# Fitting a minibinder to a bacterial DUF488 protein

A lone tryptophan sits on a strand of the target, a bacterial DUF488 domain-containing protein. It shares the binding site with an arginine-rich loop and a few helical residues, and a 65-residue helical minibinder is modelled against them.

Target sequence: MPIRTRRWNDRRLPGDGLRLLVCRYRPRGVRKSEETWDEWDPDLGPSRALHANVYGKNRPPIPWEEYRERFLAEIAGRRARIEELAARVRAGETITLLCSSACADDAHCHRSLLRELIENAVAG

Starting binder: GKNFSARERRRLRRIERRLIRKYGERGRRAVERFLEEYDEETITEMFEKMDDDDVEDYIEQYLDN

Modelled complex:
Amino acid sequence: MPIRTRRWNDRRLPGDGLRLLVCRYRPRGVRKSEETWDEWDPDLGPSRALHANVYGKNRPPIPWEEYRERFLAEIAGRRARIEELAARVRAGETITLLCSSACADDAHCHRSLLRELIENAVAG
Amino acid sequence: GKNFSARERRRLRRIERRLIRKYGERGRRAVERFLEEYDEETITEMFEKMDDDDVEDYIEQYLDN
């Protein structure tokens, strides 16, 4: 699979290629020598406000459909970065998108939205 | 000791003052814990990639109690 998705603390697998952290916030307690990612791009993660609506304490998380719409609106401004990643995939690279350790459901996570966006850019 | 640039030091002092205003001594200790946790290179990258509000929110995770 040329584009993979994992949590940042999932085990590295052979062939992961570029491990790209797409979290707004750097994982806590991870020293430089312990980083599991090759690059960190917080602008591919949700904004502070959107992050708080999913992971914030003292409030229920917003529905997935609302999160999806808001994230896609936010990421629309990052088209150039999406195209850059797509170009690397077309050149034969594998990219593994890494998100928060708290993100247990791949189908309902921005890493899957990013994978779709990059895959669509590769095709087209 | 960390070897921050003058700009980075001013930014850190600004964030520290905001945290002290909000939390008093707990805010100062949170900044100390943040600085103990991470090396200079990591903090410099955070400053490059996160704005003051993001850094402040990040440091709040180190508040005791």

Every structure and every effect on binding described here is computed, not measured. Each variant adds mutations to the baseline, the best binder so far, and is compared with it.

## R29E and M46N

Binder R29, in helix 2, has no lasting target contact, while M46, in helix 3, rests against target R26 and W40. Together, the mutations are predicted to be very harmful, and the variant cannot be placed reliably. Short, polar asparagine probably replaces methionine's packing poorly, although the charge reversal at 29 may contribute.

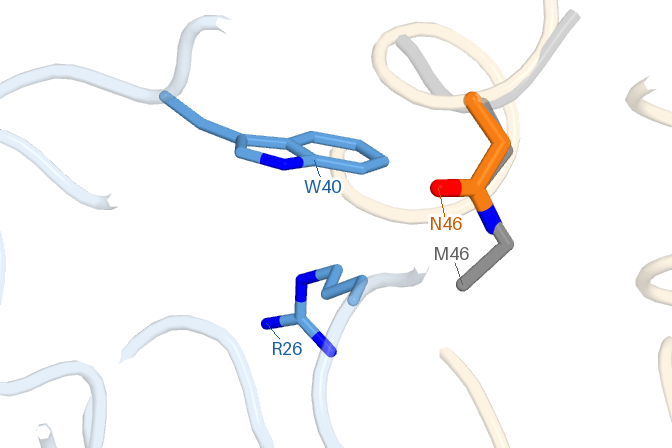
M46N beside target R26 and W40, with the old side chain in gray, the new one in orange and target residues in blue. Here and below, any dashes link polar atoms that lie close in one sampled model; some don't hold up in repeat predictions, and the text doesn't count them.

## D57E and Q61D

In helix 4, binder D57 grazes target Y25 and R48, and Q61 leans on target R28 and hydrogen-bonds to it through its own backbone. The modelled interaction stays about the same, and the baseline stands.

D61 forms a salt bridge with target R28, but E57 remains peripheral and binder D53 loses its packing against target R48. Gains and losses may cancel.

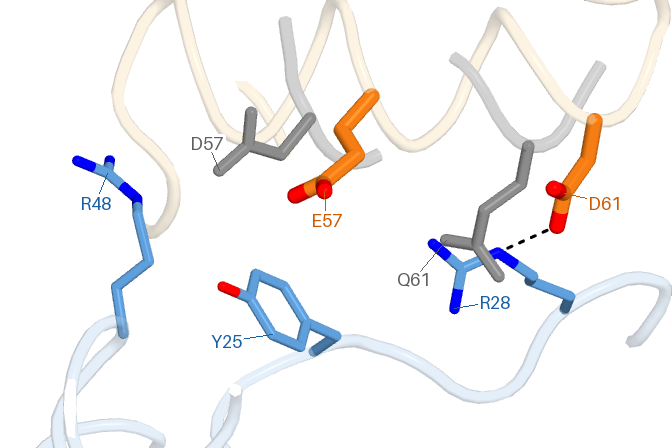
Q61D and D57E with target Y25, R28 and R48.

## D51H and Y62Q

Binder D51, in a loop, pairs with target R48, and Y62, in helix 4, brushes target R28 and G29. This variant is predicted to destabilize the complex.

Binder Q62 and Y58 settle against target R28, but H51 finds no stable partner and D53 stops packing against target R48. Removing an acid beside that arginine plausibly costs more than the new contacts return.

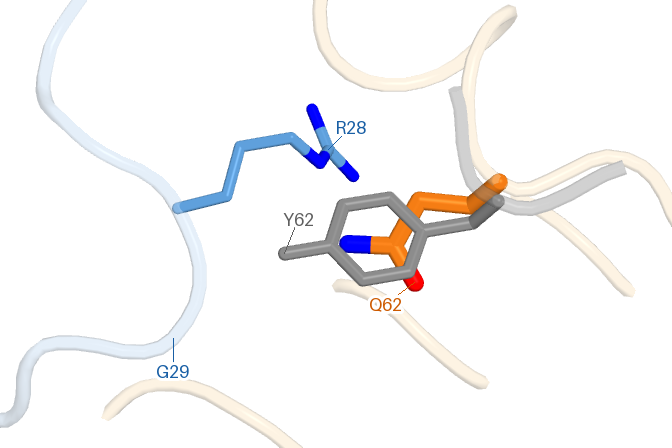
Y62Q with target R28 and G29.

## M50F and D54Q

The binder's loop residue M50 touches target W40, while D54, in helix 4, lies against target Y25 and forms a salt bridge with R48. The modelled interaction gets much weaker, leaving no dependable binding geometry. A rigid ring may not fit where flexible methionine does, and glutamine lacks aspartate's charge; either could be responsible.

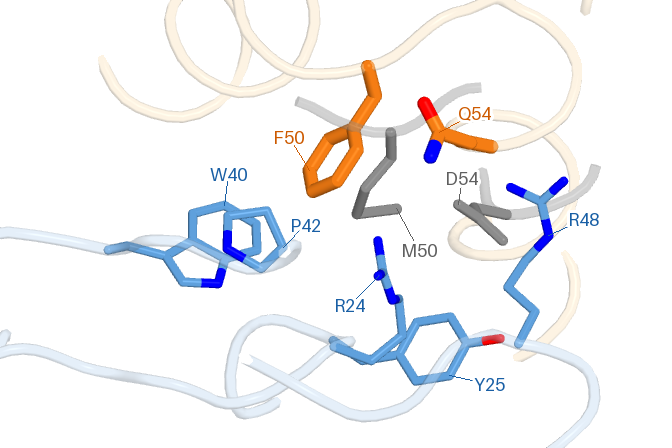
M50F and D54Q with target R24, Y25, W40, P42 and R48.

## K49L, D53E and I59L

Binder K49, in helix 3, lies along target W40 and P42 and hydrogen-bonds to the W40 backbone. In helix 4, D53 pairs with target R48 and I59 has no regular target contact. The mutations are predicted to destabilize the complex greatly, and the binder's position becomes uncertain. Leucine cannot make lysine's side-chain hydrogen bond, which makes K49L a suspect, though it is not tested alone.

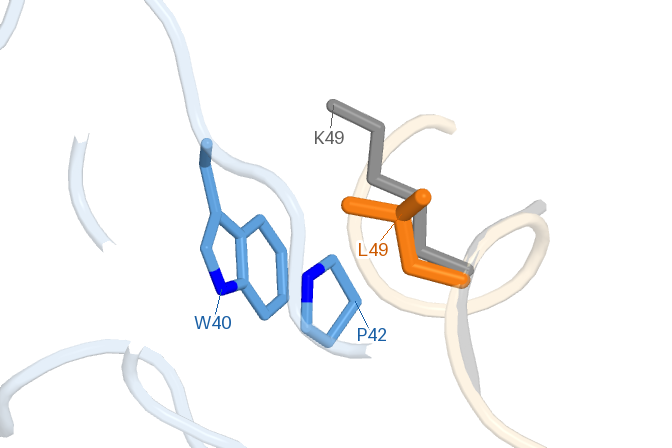
K49L with target W40 and P42, the variant overlaid on the baseline's pose.

## E37N and E45W

The backbone of binder E37, in helix 2, hydrogen-bonds to target R31. E45, in helix 3, contacts target W40 close to the like-charged target E35. The predicted effect is severely harmful, with no trustworthy pose. Any relief of charge repulsion may be outweighed by tryptophan's bulk or by the loss of acids facing a basic site.

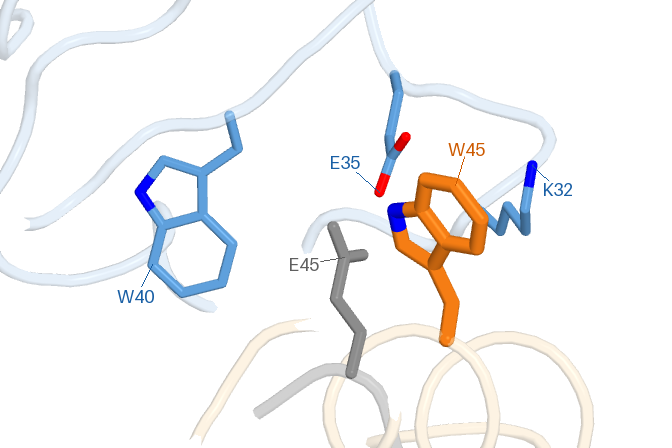
E45W with target K32, E35 and W40.

## E41G, Y58L and Y62Q

Binder E41, in helix 3, skims target K32, as Y62 does target R28 and G29. Y58, in helix 4, rests on target Y25 and R26 and hydrogen-bonds to the R26 backbone. The modelled interaction weakens sharply, and no clear arrangement emerges. Glycine may loosen its helix, and leucine has no polar group to offer the target backbone.

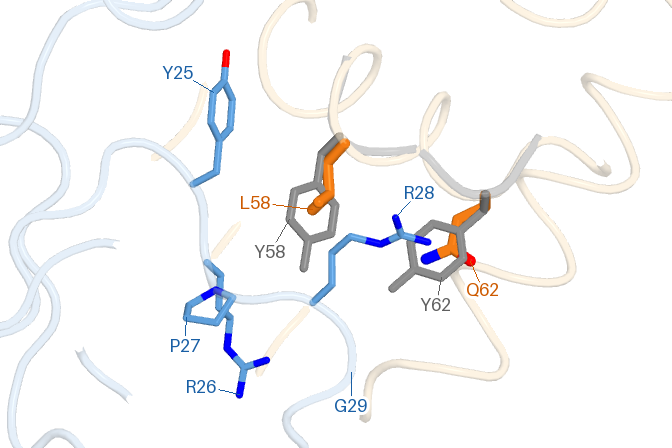
Y58L and Y62Q with target Y25 through G29, the variant overlaid on the baseline's pose.

## T42D and M50W

Binder T42, in helix 3, sits against target R26, and M50 against target W40. Strong destabilization of the complex is predicted, and the new contacts cannot be trusted. An acid near arginine looks reasonable, but the result echoes the variant containing M50F, suggesting that position 50 has little room for a ring.

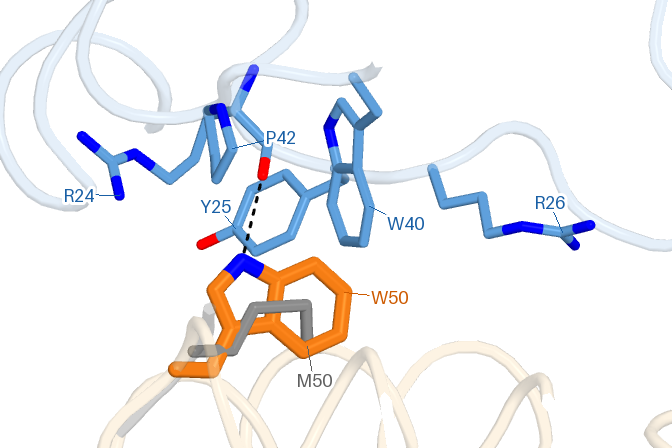
M50W with target R24, Y25, R26, W40 and P42.

## E41W, T42Q and Y62W

Binder T42 contacts target R26, while E41 only just reaches target K32, and Y62 target R28 and G29. Enlarging all three is predicted to be very harmful. The binder has no convincing placement, perhaps because the added bulk keeps it off the target loop.

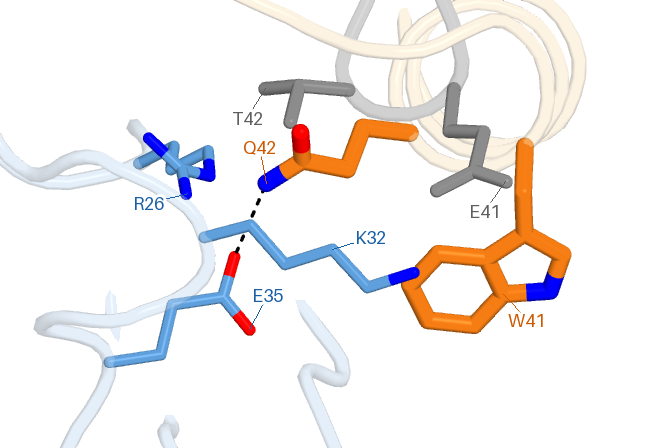
T42Q and E41W with target R26, K32 and E35.

## E41W, D57E and Q61E

Binder E41 lightly touches target K32, D57 grazes target Y25 and R48, and Q61 engages target R28. The modelled interaction gets weaker, and the pose is unreliable. Since D57E and an acid at 61 are tolerated together earlier, suspicion falls on E41W, although glutamate at 61 need not behave like aspartate.

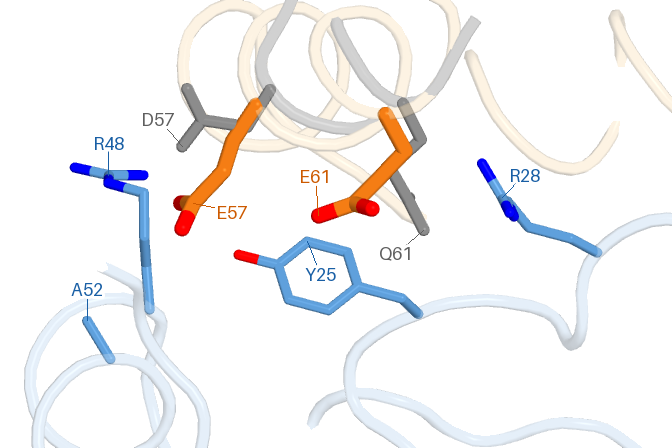
Q61E and D57E with target Y25, R28, R48 and A52.

## E36Q, Y38E and D53N

Binder E36, in helix 2, has no persistent target contact. The loop residue Y38 hydrogen-bonds to the backbone of target G29, and D53 pairs with target R48. The set is predicted to be harmless but no real help, so the starting design remains the baseline.

E38 and N53 make only glancing contacts. New salt bridges join binder E37 to target R28 and binder E45 to target K32, apparently offsetting losses that include the bonds from D54 to target R48 and from Y58 to target R26.

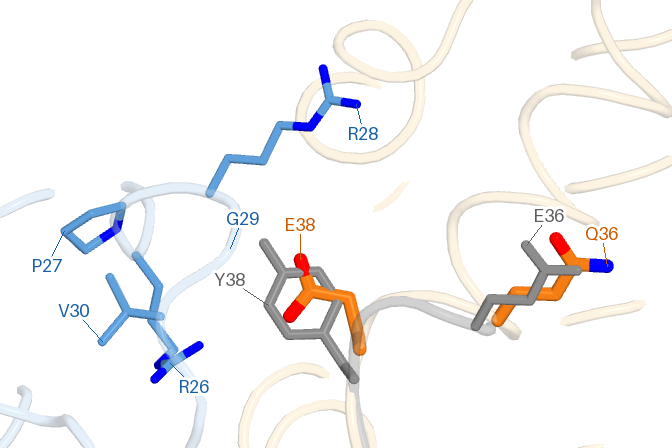
Y38E and E36Q with target R26 through V30.

## Y38N and T42S

Both binder side chains shrink: Y38, which bonds to the backbone of target G29, and T42, which rests on target R26. The pair is predicted to stabilize the complex and becomes the new baseline.

S42 hydrogen-bonds to target R26, which N38 just reaches. Binder E37 and E45 gain salt bridges to target R28 and K32 respectively, and D39 bonds to the K32 backbone, while D53 and D54 lose their bridges to target R48. Smaller polar residues may let this region settle more closely onto the target loop.

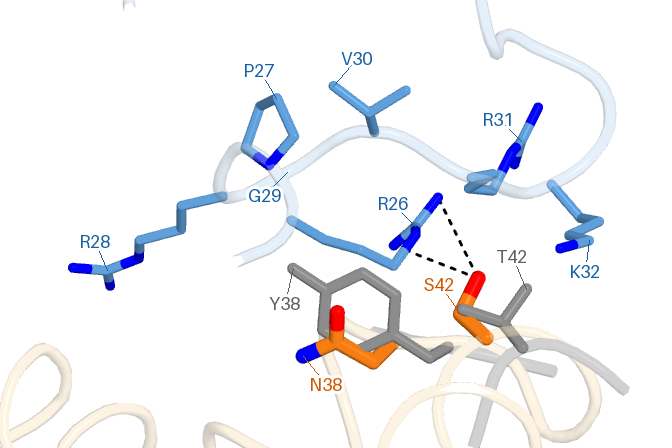
T42S and Y38N with target R26 through K32.

## E56Q and Q61M

In helix 4, binder E56 has no settled target partner, and the Q61 backbone hydrogen-bonds to target R28. The modelled interaction gets stronger, so both mutations are carried forward.

M61 keeps the backbone bond and lies against target Y25 and R28, while binder D53 and D54 regain their bridges to target R48. Methionine likely suits the tyrosine ring and arginine's hydrocarbon stem, though E56Q may help indirectly.

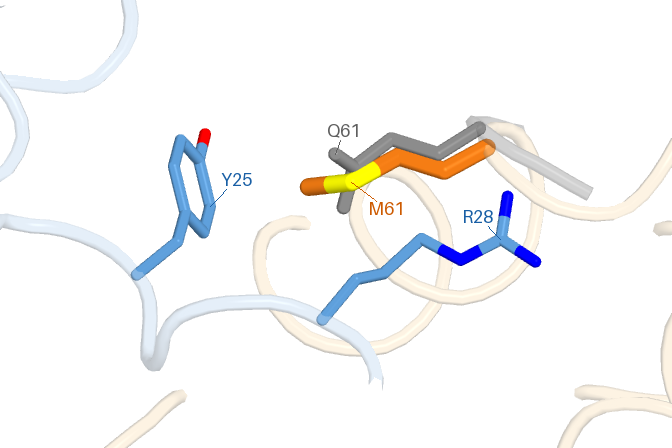
Q61M with target Y25 and R28.

## N38E, V55M and Y58Q

Binder N38 brushes target R26, and V55, in helix 4, makes no consistent target contact. Y58 covers target Y25 and R26 and bonds to the backbones of R26 and P27. The combination is predicted to be helpful and joins the baseline.

E38 forms a salt bridge with target R26 and bonds to the G29 backbone. Q58 preserves the bond to the R26 backbone, and binder D57 gains one to target Y25. Position 58 may therefore need a hydrogen-bonding group more than a ring. The looser fit of E38 in the earlier Y38E variant suggests that its value depends on its neighbours.

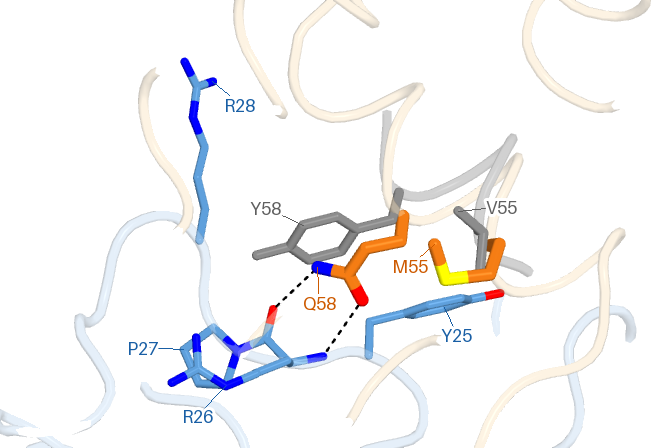
Y58Q and V55M with target Y25, R26, P27 and R28.

## K49N, D57E and Q58Y

Binder K49 still holds target W40 and P42. D57 now hydrogen-bonds to target Y25 and pairs with R48, and Q58 bonds to the backbone of target R26. The modelled interaction becomes far weaker, with no credible pose. Tyrosine at 58 and glutamate at 57 are tolerated in earlier designs, which points to the lost lysine, although their surroundings have since changed.

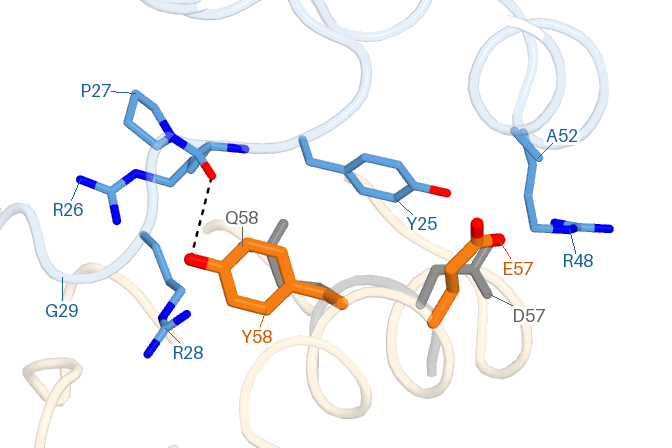
D57E and Q58Y with target Y25 through G29, R48 and A52.

## E37Q and E38W

Binder E37 and E38 form salt bridges with target R28 and R26 respectively. Replacing both is predicted to destabilize the complex severely.

Q37 touches target G29 and bonds through its backbone to R31, and W38 spreads over target R26, P27, R28 and V30. Binder E45 picks up target R26, but M61 loses its backbone bond to target R28. Broad packing appears to be a poor substitute for charge pairing here.

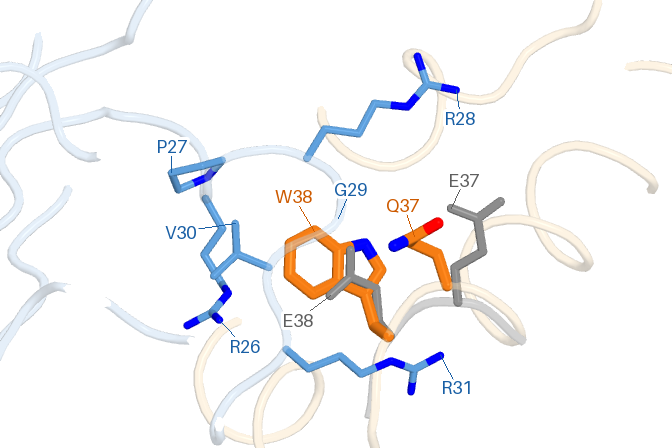
E38W and E37Q with target R26 through R31.

## The resulting binder

The best design is the baseline reached with N38E, V55M and Y58Q. Relative to the start it carries Y38E, T42S, V55M, E56Q, Y58Q and Q61M, and it is predicted to form a much more stable complex, with a confidently modelled interface.

Final binder: GKNFSARERRRLRRIERRLIRKYGERGRRAVERFLEEEDEESITEMFEKMDDDDMQDQIEMYLDN

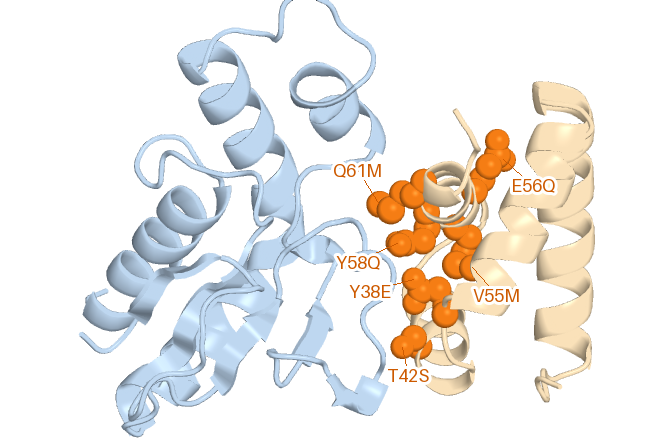
The final complex, with the target in pale blue, the binder in pale orange and side chains that differ from the start as orange spheres.

## What this target wants

The predictions favor acids facing the target's basic residues: binder E37 at R28, E38 at R26, E45 at K32 and D57 at R48. Around target W40, they favor long, flexible side chains, namely binder M46, M50 and K49, the last also bonding to the target backbone. Along the target loop, they favor a small hydroxyl residue at binder position 42, a hydrogen-bonding side chain at 58 and methionine at 61.

Because the mutations come in groups, these preferences are inferences. With that caution, the predictions argue against rings at binder position 50, tryptophan at 41 or 45, a short polar residue at 46, replacing K49, and giving up the acids at 37 and 38 together.